# Side-chain replacements in a minibinder against organic hydroperoxide resistance protein

Target, organic hydroperoxide resistance protein from leotiomyceta: MAKALGGQGDVGKTNPEELFAAGYGACFQSAMNASAISLKIKMPEREEDSVVETTVHLVGDMKKLDMGIRVDMKVKVKGLERNQLEKVVAKAKEVCPYSRATKGNVTTNIEVVHG

Starting binder: SDPRLFISRSGGKVSVRVEIDEDASPLERARAMMAAAAAALAALADDDDDEPPPDLDRDRSTVRVTTTQSAGGNMRATIRRKNTGAQIDIVLRP

Co-folded model of the target and the binder:
Amino acid sequence: MAKALGGQGDVGKTNPEELFAAGYGACFQSAMNASAISLKIKMPEREEDSVVETTVHLVGDMKKLDMGIRVDMKVKVKGLERNQLEKVVAKAKEVCPYSRATKGNVTTNIEVVHG
Amino acid sequence: SDPRLFISRSGGKVSVRVEIDEDASPLERARAMMAAAAAALAALADDDDDEPPPDLDRDRSTVRVTTTQSAGGNMRATIRRKNTGAQIDIVLRP
Repeated sequence: MAKALGGQGDVGKTNPEELFAAGYGACFQSAMNASAISLKIKMPEREEDSVVETTVHLVGDMKKLDMGIRVDMKVKVKGLERNQLEKVVAKAKEVCPYSRATKGNVTTNIEVVHG
Repeated sequence: SDPRLFISRSGGKVSVRVEIDEDASPLERARAMMAAAAAALAALADDDDDEPPPDLDRDRSTVRVTTTQSAGGNMRATIRRKNTGAQIDIVLRP
């Protein structure tokens, strides 16, 4: 299958952007948990209280074969003060291999949403 | 096939459960999540054999995945496809 035309791969079978978003989201969630343990910050017990929403944008010009990715993440963790969550997120950015791989090349915005 | 990966399907929803090690690293969790997502997308493709392709230009430029994790290490991801309404739910269980 030719990938030259971008999103015309296998119909409904694979989507690189979805796989990237799923991988990055899982990696970052895990990195936050590991970081919180290292910082002695307690994460919430329930999964619905620790949420990462990963949005991946396909950007660029396919006619020029010049496609790229932009990533937005919203991090919402209940039961943590904003400064605690910001510390966890900052350390998670150092721990997560996806964040390290995208640094300086892929525009990645991580928003901490205090809730 | 993979004894640690279980797929079930109901209508436009595909659910995947994956067993992972309790101490799985961030990369191991990412790998498991990507494998689960790929399996779910493949399962959706099998049911979709006669429909015209979705309008890729309008809805494929942006993808959103919601990921949650409990303190006990359970991790869930949800992928919704806007153009078809299909939903994929993935659970990684230690």

All structures and binding effects described here are computed predictions and should not be taken as measurements.

## The first helix and neighboring strands

Step 1 makes two replacements in the binder, A30L and R81T. A30, in the first helix, rests against target G23, C27 and Y98, while R81, in the fourth strand, forms a salt bridge with target E18. Together they are predicted to hurt binding severely, so the starting design remains the parent sequence, the one on which the next step builds.

L30 keeps target G23 and C27 but loses Y98, and T81 touches E18 without the salt bridge. Binder P26 and M33 also lose contacts, suggesting that the larger leucine pushes the helix away, although the two replacements cannot be judged separately.

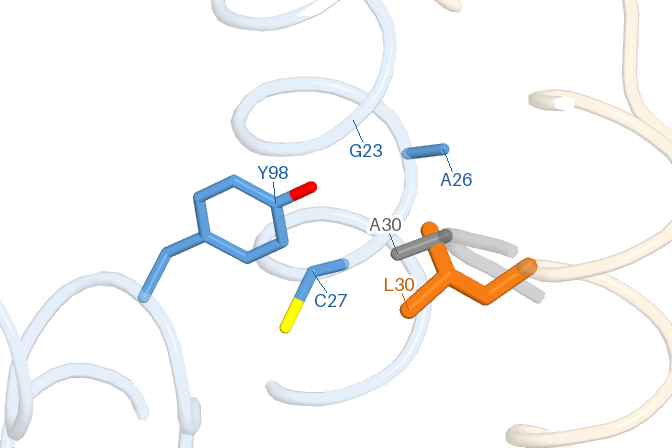
A30L beside target G23, A26, C27 and Y98, with the old side chain in gray, the new one in orange and target residues in blue. Each close-up shows one of several predicted models, with close polar atoms joined by dashes; some don't hold up in repeat predictions, and the text doesn't count them.

Step 2 combines S25T and A38R. Binder S25, in a loop, grazes target S30, and A38, in the first helix, grazes target L19. The predicted verdict is an equivalent binder, and neither replacement is kept. Both new side chains make the same faint contacts, so these positions probably lie at the rim, where there is room to spare.

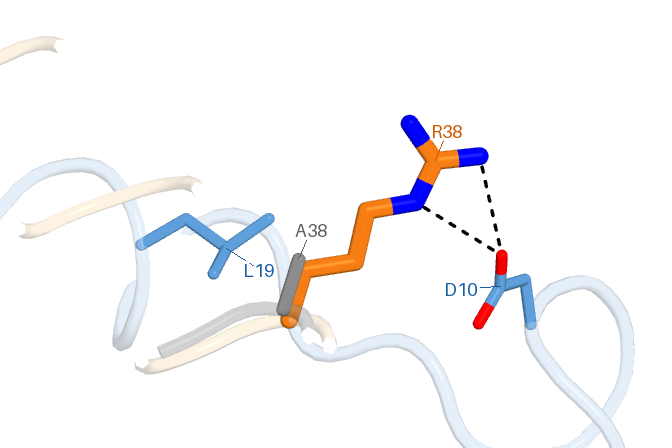
A38R with target D10 and L19.

Step 3 changes the binder's third strand with V63A and Q69M. V63 lies against target E17 and E18, while Q69 touches target Q29 and hydrogen bonds to the backbone of S30. In modelled binding, the variant is superior to the parent sequence, and both replacements are carried forward.

A63 retains the valine's contacts, and both positions keep their backbone hydrogen bonds, to target V56 and S50 respectively. M69 gives up the bond to target S30 but lies along Q29, S30 and N33. Nearby, binder S70 gains a backbone hydrogen bond to target N33, and A71 trades its backbone bond with target E45 for contact with M43. Flexible, nonpolar methionine may fit this helical surface better than glutamine, but the alanine could also contribute.

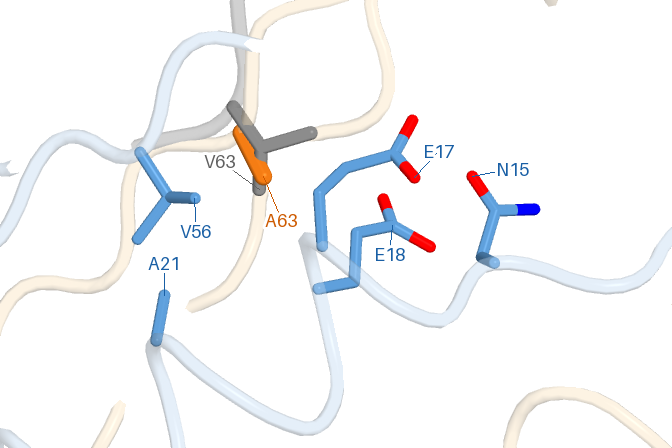
V63A with target N15, E17, E18, A21 and V56.

Step 4 introduces R29Y in the first helix, where the arginine only brushes target A26 and S30. Predicted affinity goes up, and Y29 joins the parent sequence. The tyrosine settles against target S30, plausibly because a flat ring covers a small residue better than a mobile, charged chain does. Elsewhere, binder T67 exchanges its packing against target G25 and Q29 for hydrogen bonds to Q29 and the V52 backbone.

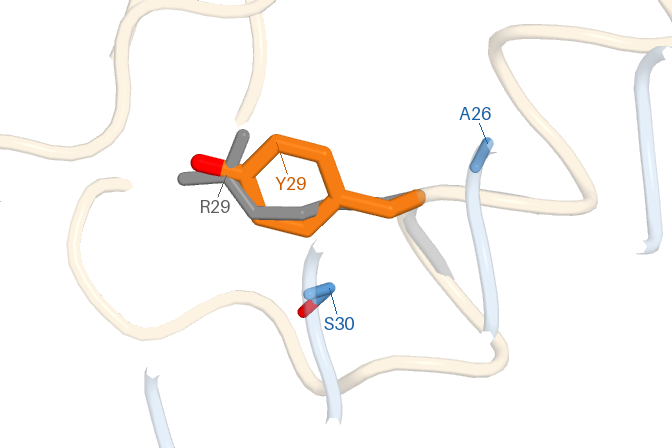
R29Y with target A26 and S30.

Step 5 makes A37R, farther along the same helix, where the alanine lightly touches target L19 and A22. In the prediction, this variant seems to bind far less strongly than the parent sequence, and it is discarded. No reliable bound arrangement emerges, so new contacts cannot be assigned. A likely explanation is that the alanine faces the target across a gap too narrow and nonpolar for arginine. Light contact need not mean free space.

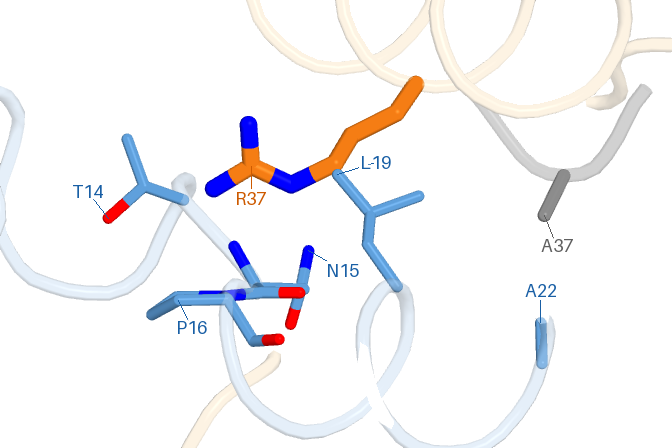
A37R, laid onto the parent sequence's pose, with target T14, N15, P16, L19 and A22.

## The third and fourth strands

Step 6 tests R64I in the third strand. The arginine forms a salt bridge with target E53 and a hydrogen bond with T55. Binding is expected to stay level with the parent sequence, which keeps R64. Isoleucine lies against both target residues without either polar bond. Its branched side chain suits a strand, and the packing may make up for what is lost.

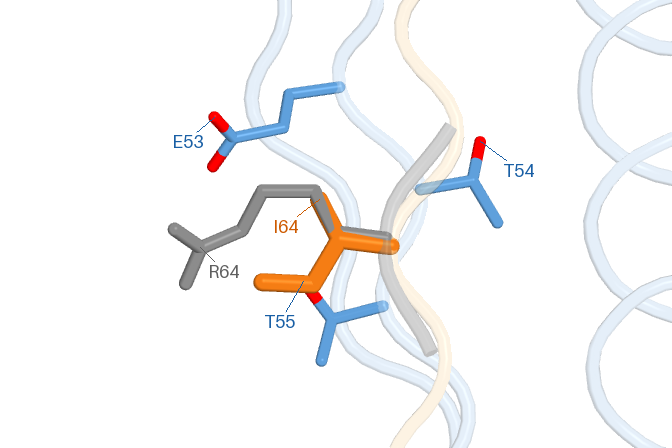
R64I with target E53, T54 and T55.

Step 7 pairs S25T with S70D. Binder S25 skims target S30, while S70, in the third strand, touches target E47 and bonds through its backbone to N33. The pair is computed neither to help nor to hurt binding and is set aside.

T25 behaves like the serine. D70 loses the bond to target N33 and contacts R46 and E47, while binder A71 shifts its backbone bond from target P44 to E45. Attraction between the aspartate and the arginine may be offset by repulsion from the glutamate.

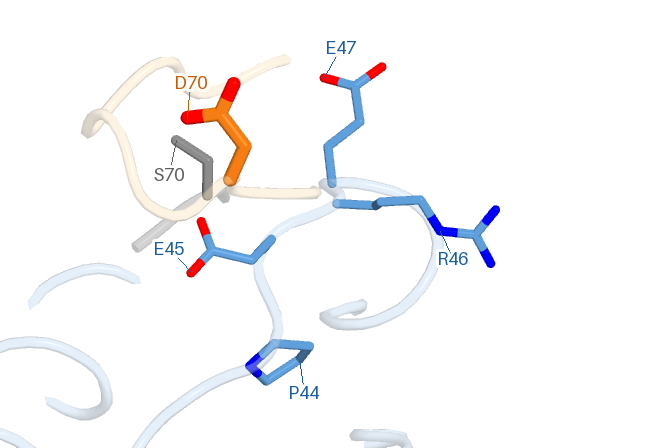
S70D with target P44, E45, R46 and E47.

Step 8 combines D48E and M75K. Binder D48, in the first helix, has no lasting target contact, whereas M75, in the fourth strand, rests on target A26, Q29 and S30. The predicted verdict is a greatly impaired binder, and the parent sequence stands.

E48 just reaches target K13, and K75 keeps only S30 of the methionine's partners. Placing a charge where methionine fitted closely is the likelier cause, since lysine resists losing its surrounding water, but this step does not isolate it.

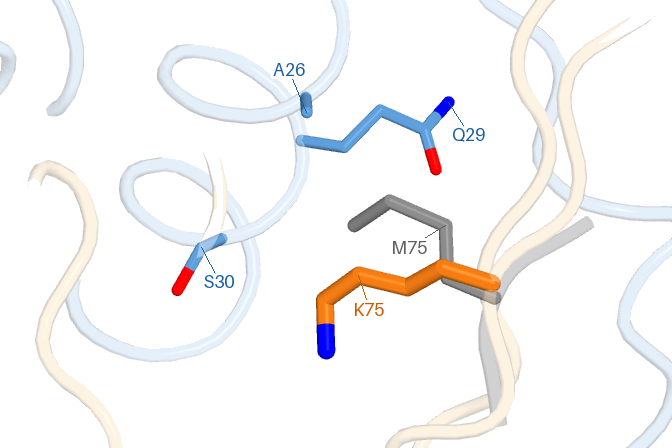
M75K with target A26, Q29 and S30.

## Around the target's N-terminal loop and paired strand

Step 9 makes R9K in the binder's first strand, where the arginine has no steady contact with the target. For modelled binding, the variant is on par with the parent sequence and is not adopted. Lysine likewise stays clear of the target, and preserving the charge at a remote position presumably changes little.

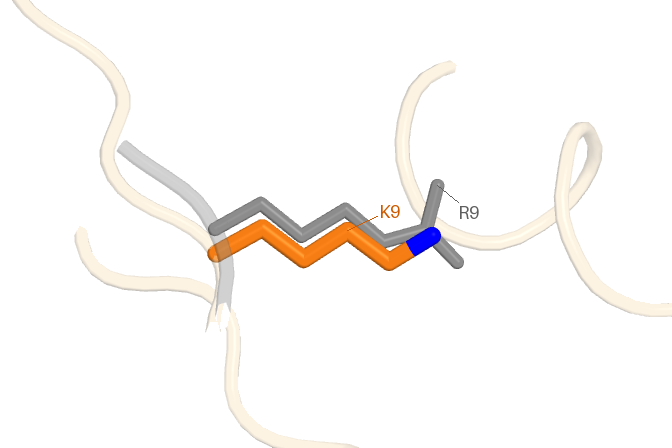
R9K, with no target residue near enough to be drawn.

Step 10 joins L41E and E51L. Binder L41, in the first helix, brushes target N15, E18 and L19, and the loop residue E51 has no stable target partner. Predicted affinity stays about the same, and neither replacement is retained.

E41 sits near the like charge of target E18, while L51 grazes target V11. Binder R81 loses its salt bridge with target E18, but binder R58 gains one with target E17, which may compensate. This tolerance hints that the lost bridge alone does not explain step 1.

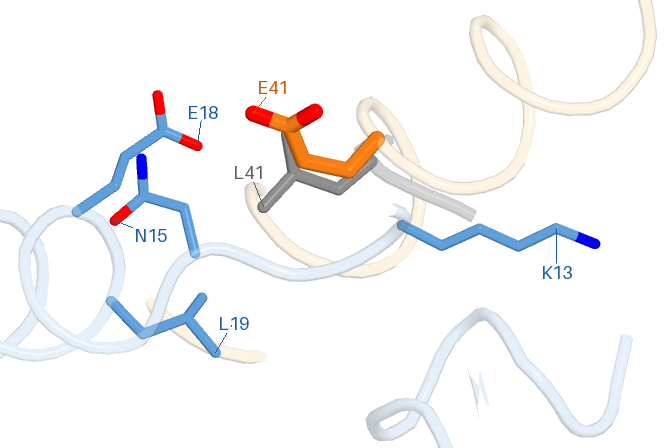
L41E with target K13, N15, E18 and L19.

Step 11 introduces E19D in the binder's second strand and P52R in a loop. Neither original residue touches the target consistently. The modelled variant seems to bind about as strongly as the parent sequence, which is left unchanged. The new residues make no steady contact either, which probably explains the lack of effect.

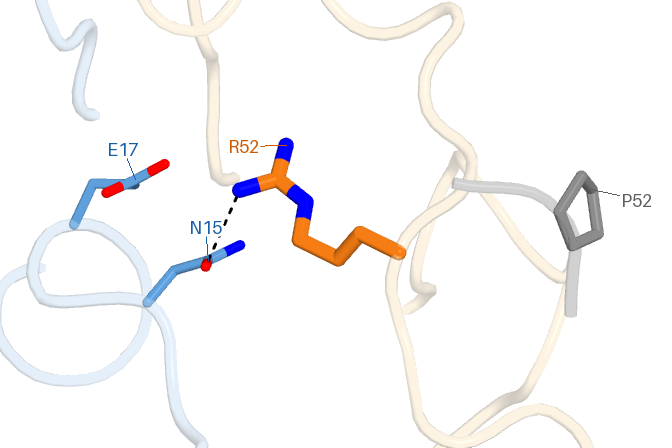
P52R, with the earlier binder laid onto the new pose, beside target N15 and E17.

Step 12 combines S25T with R64T. Binder S25 lightly meets target S30, and R64 bonds to target E53 and T55. Binding is expected to remain level with the parent sequence, and the pair is dropped.

T25 still only skims target S30. T64 lacks the salt bridge but touches target E53 and hydrogen bonds to T55. Taken with the isoleucine result, this suggests that a strand-favoring side chain can stand in for the charged one at position 64.

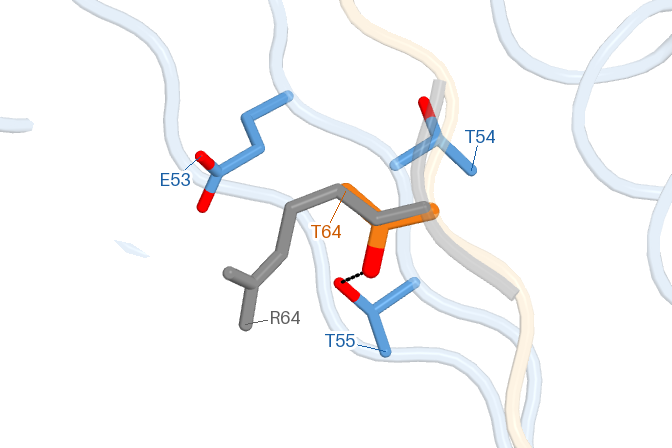
R64T with target E53, T54 and T55.

Step 13 examines P52R alone, replacing a loop proline that has no persistent target contact. The replacement is predicted neither to help nor to hurt binding and is not kept. Arginine again finds no steady partner, making it unlikely that step 11 concealed two opposing effects.

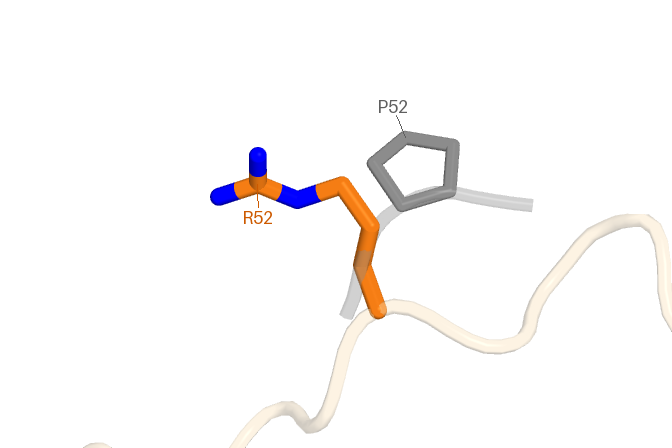
P52R, with no target residue within drawing distance.

## The helix face and the ends of the third strand

Step 14 makes M33F in the first helix, where methionine fits against target A22 and A26. The computed verdict is a much poorer binder, so M33 stays. Phenylalanine touches the same alanines, and the contacts alone do not explain the loss. One possibility is that a rigid ring cannot adapt to a space that the slender methionine fills comfortably.

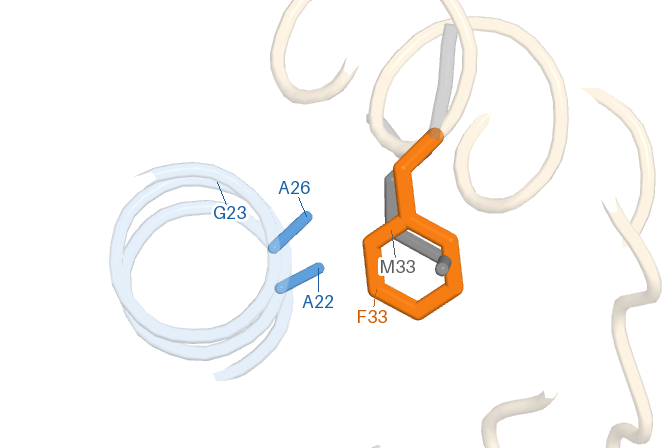
M33F with target A22, G23 and A26.

Step 15 tests S70D alone. The serine contacts target E47 and makes a backbone hydrogen bond to N33. In predicted binding the variant is on par with the parent sequence, which keeps the serine.

D70 remains against target E47 but loses the bond to N33. Binder T68 gains a hydrogen bond to target E47, and binder A71 again switches from target P44 to E45. This end of the strand appears able to adopt alternative arrangements of similar value.

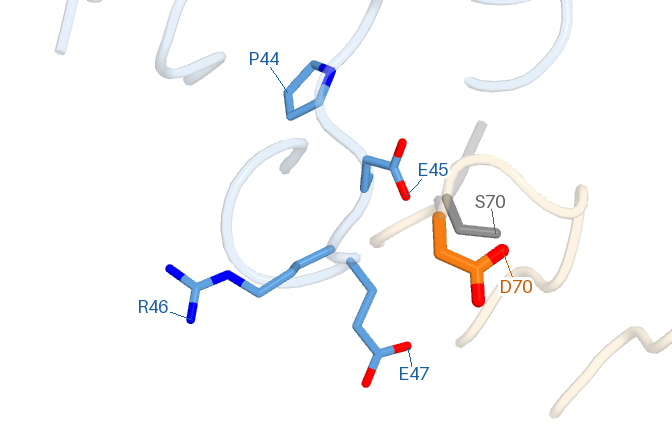
S70D beside target P44, E45, R46 and E47.

Step 16 reverses a charge with R60E, in the loop before the third strand, where arginine grazes target L58 and V59. Predicted affinity is essentially unchanged, and the replacement is not adopted. Glutamate makes the same slight contacts, suggesting that charge matters little here.

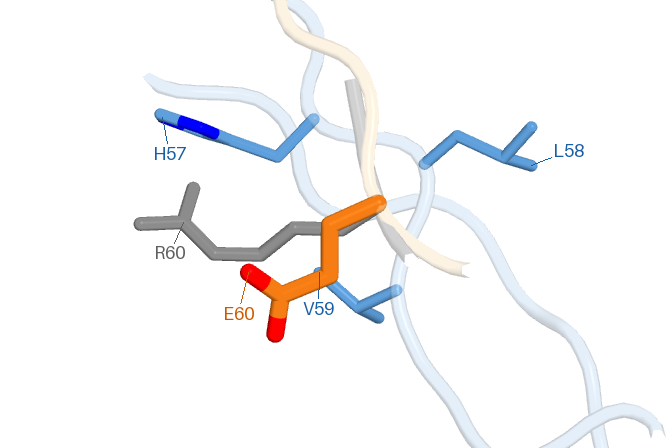
R60E with target H57, L58 and V59.

## What the target wants from a binder

The best design overall carries R29Y, V63A and Q69M. It is predicted to bind better than the starting design, and its interface is modelled with confidence.

Final binder: SDPRLFISRSGGKVSVRVEIDEDASPLEYARAMMAAAAAALAALADDDDDEPPPDLDRDRSTARVTTTMSAGGNMRATIRRKNTGAQIDIVLRP

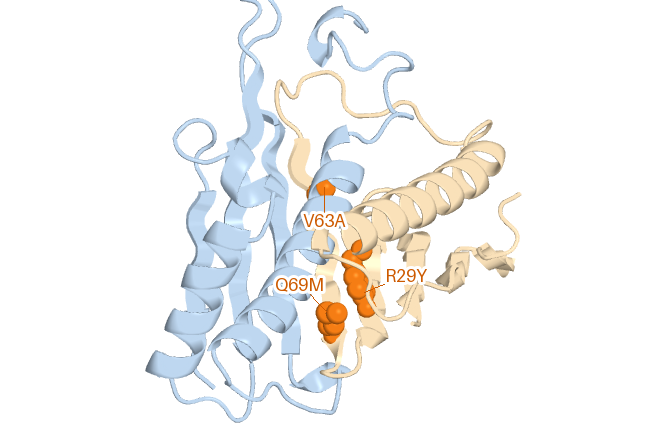
The whole final complex, with the target in pale blue, the binder in pale orange and the side chains that differ from the start as orange spheres.

The predictions favor a binder that pairs a strand with the target's own strand while covering the adjacent helix. Binder S61, A63, V65, T67 and M69 form backbone hydrogen bonds with target L58, V56, T54, V52 and S50, respectively. Along this strand, a small residue at 63 and methionine at 69 are favored as a pair. Position 64 accepts arginine, isoleucine or threonine, and position 70 accepts serine or aspartate. Binder R64, R76 and R81 form salt bridges with target E53, E47 and E18, although the bridges from 64 and 81 can each disappear with little predicted cost.

Against the target helix, fit appears to matter most. The predictions favor tyrosine at binder position 29 over target S30, alanine at 37, and flexible methionine at 33 over target A22 and A26. Binder P26 and M34 also cover this helix but are untested. Evidence from paired replacements supports, less directly, keeping position 30 small and position 75 nonpolar.

The changes to avoid, on these predictions, are those that put bulk or charge into this close fit: arginine at 37, phenylalanine at 33, and probably leucine at 30 and lysine at 75. The replacements tried at the rim or away from the target offer no predicted gain.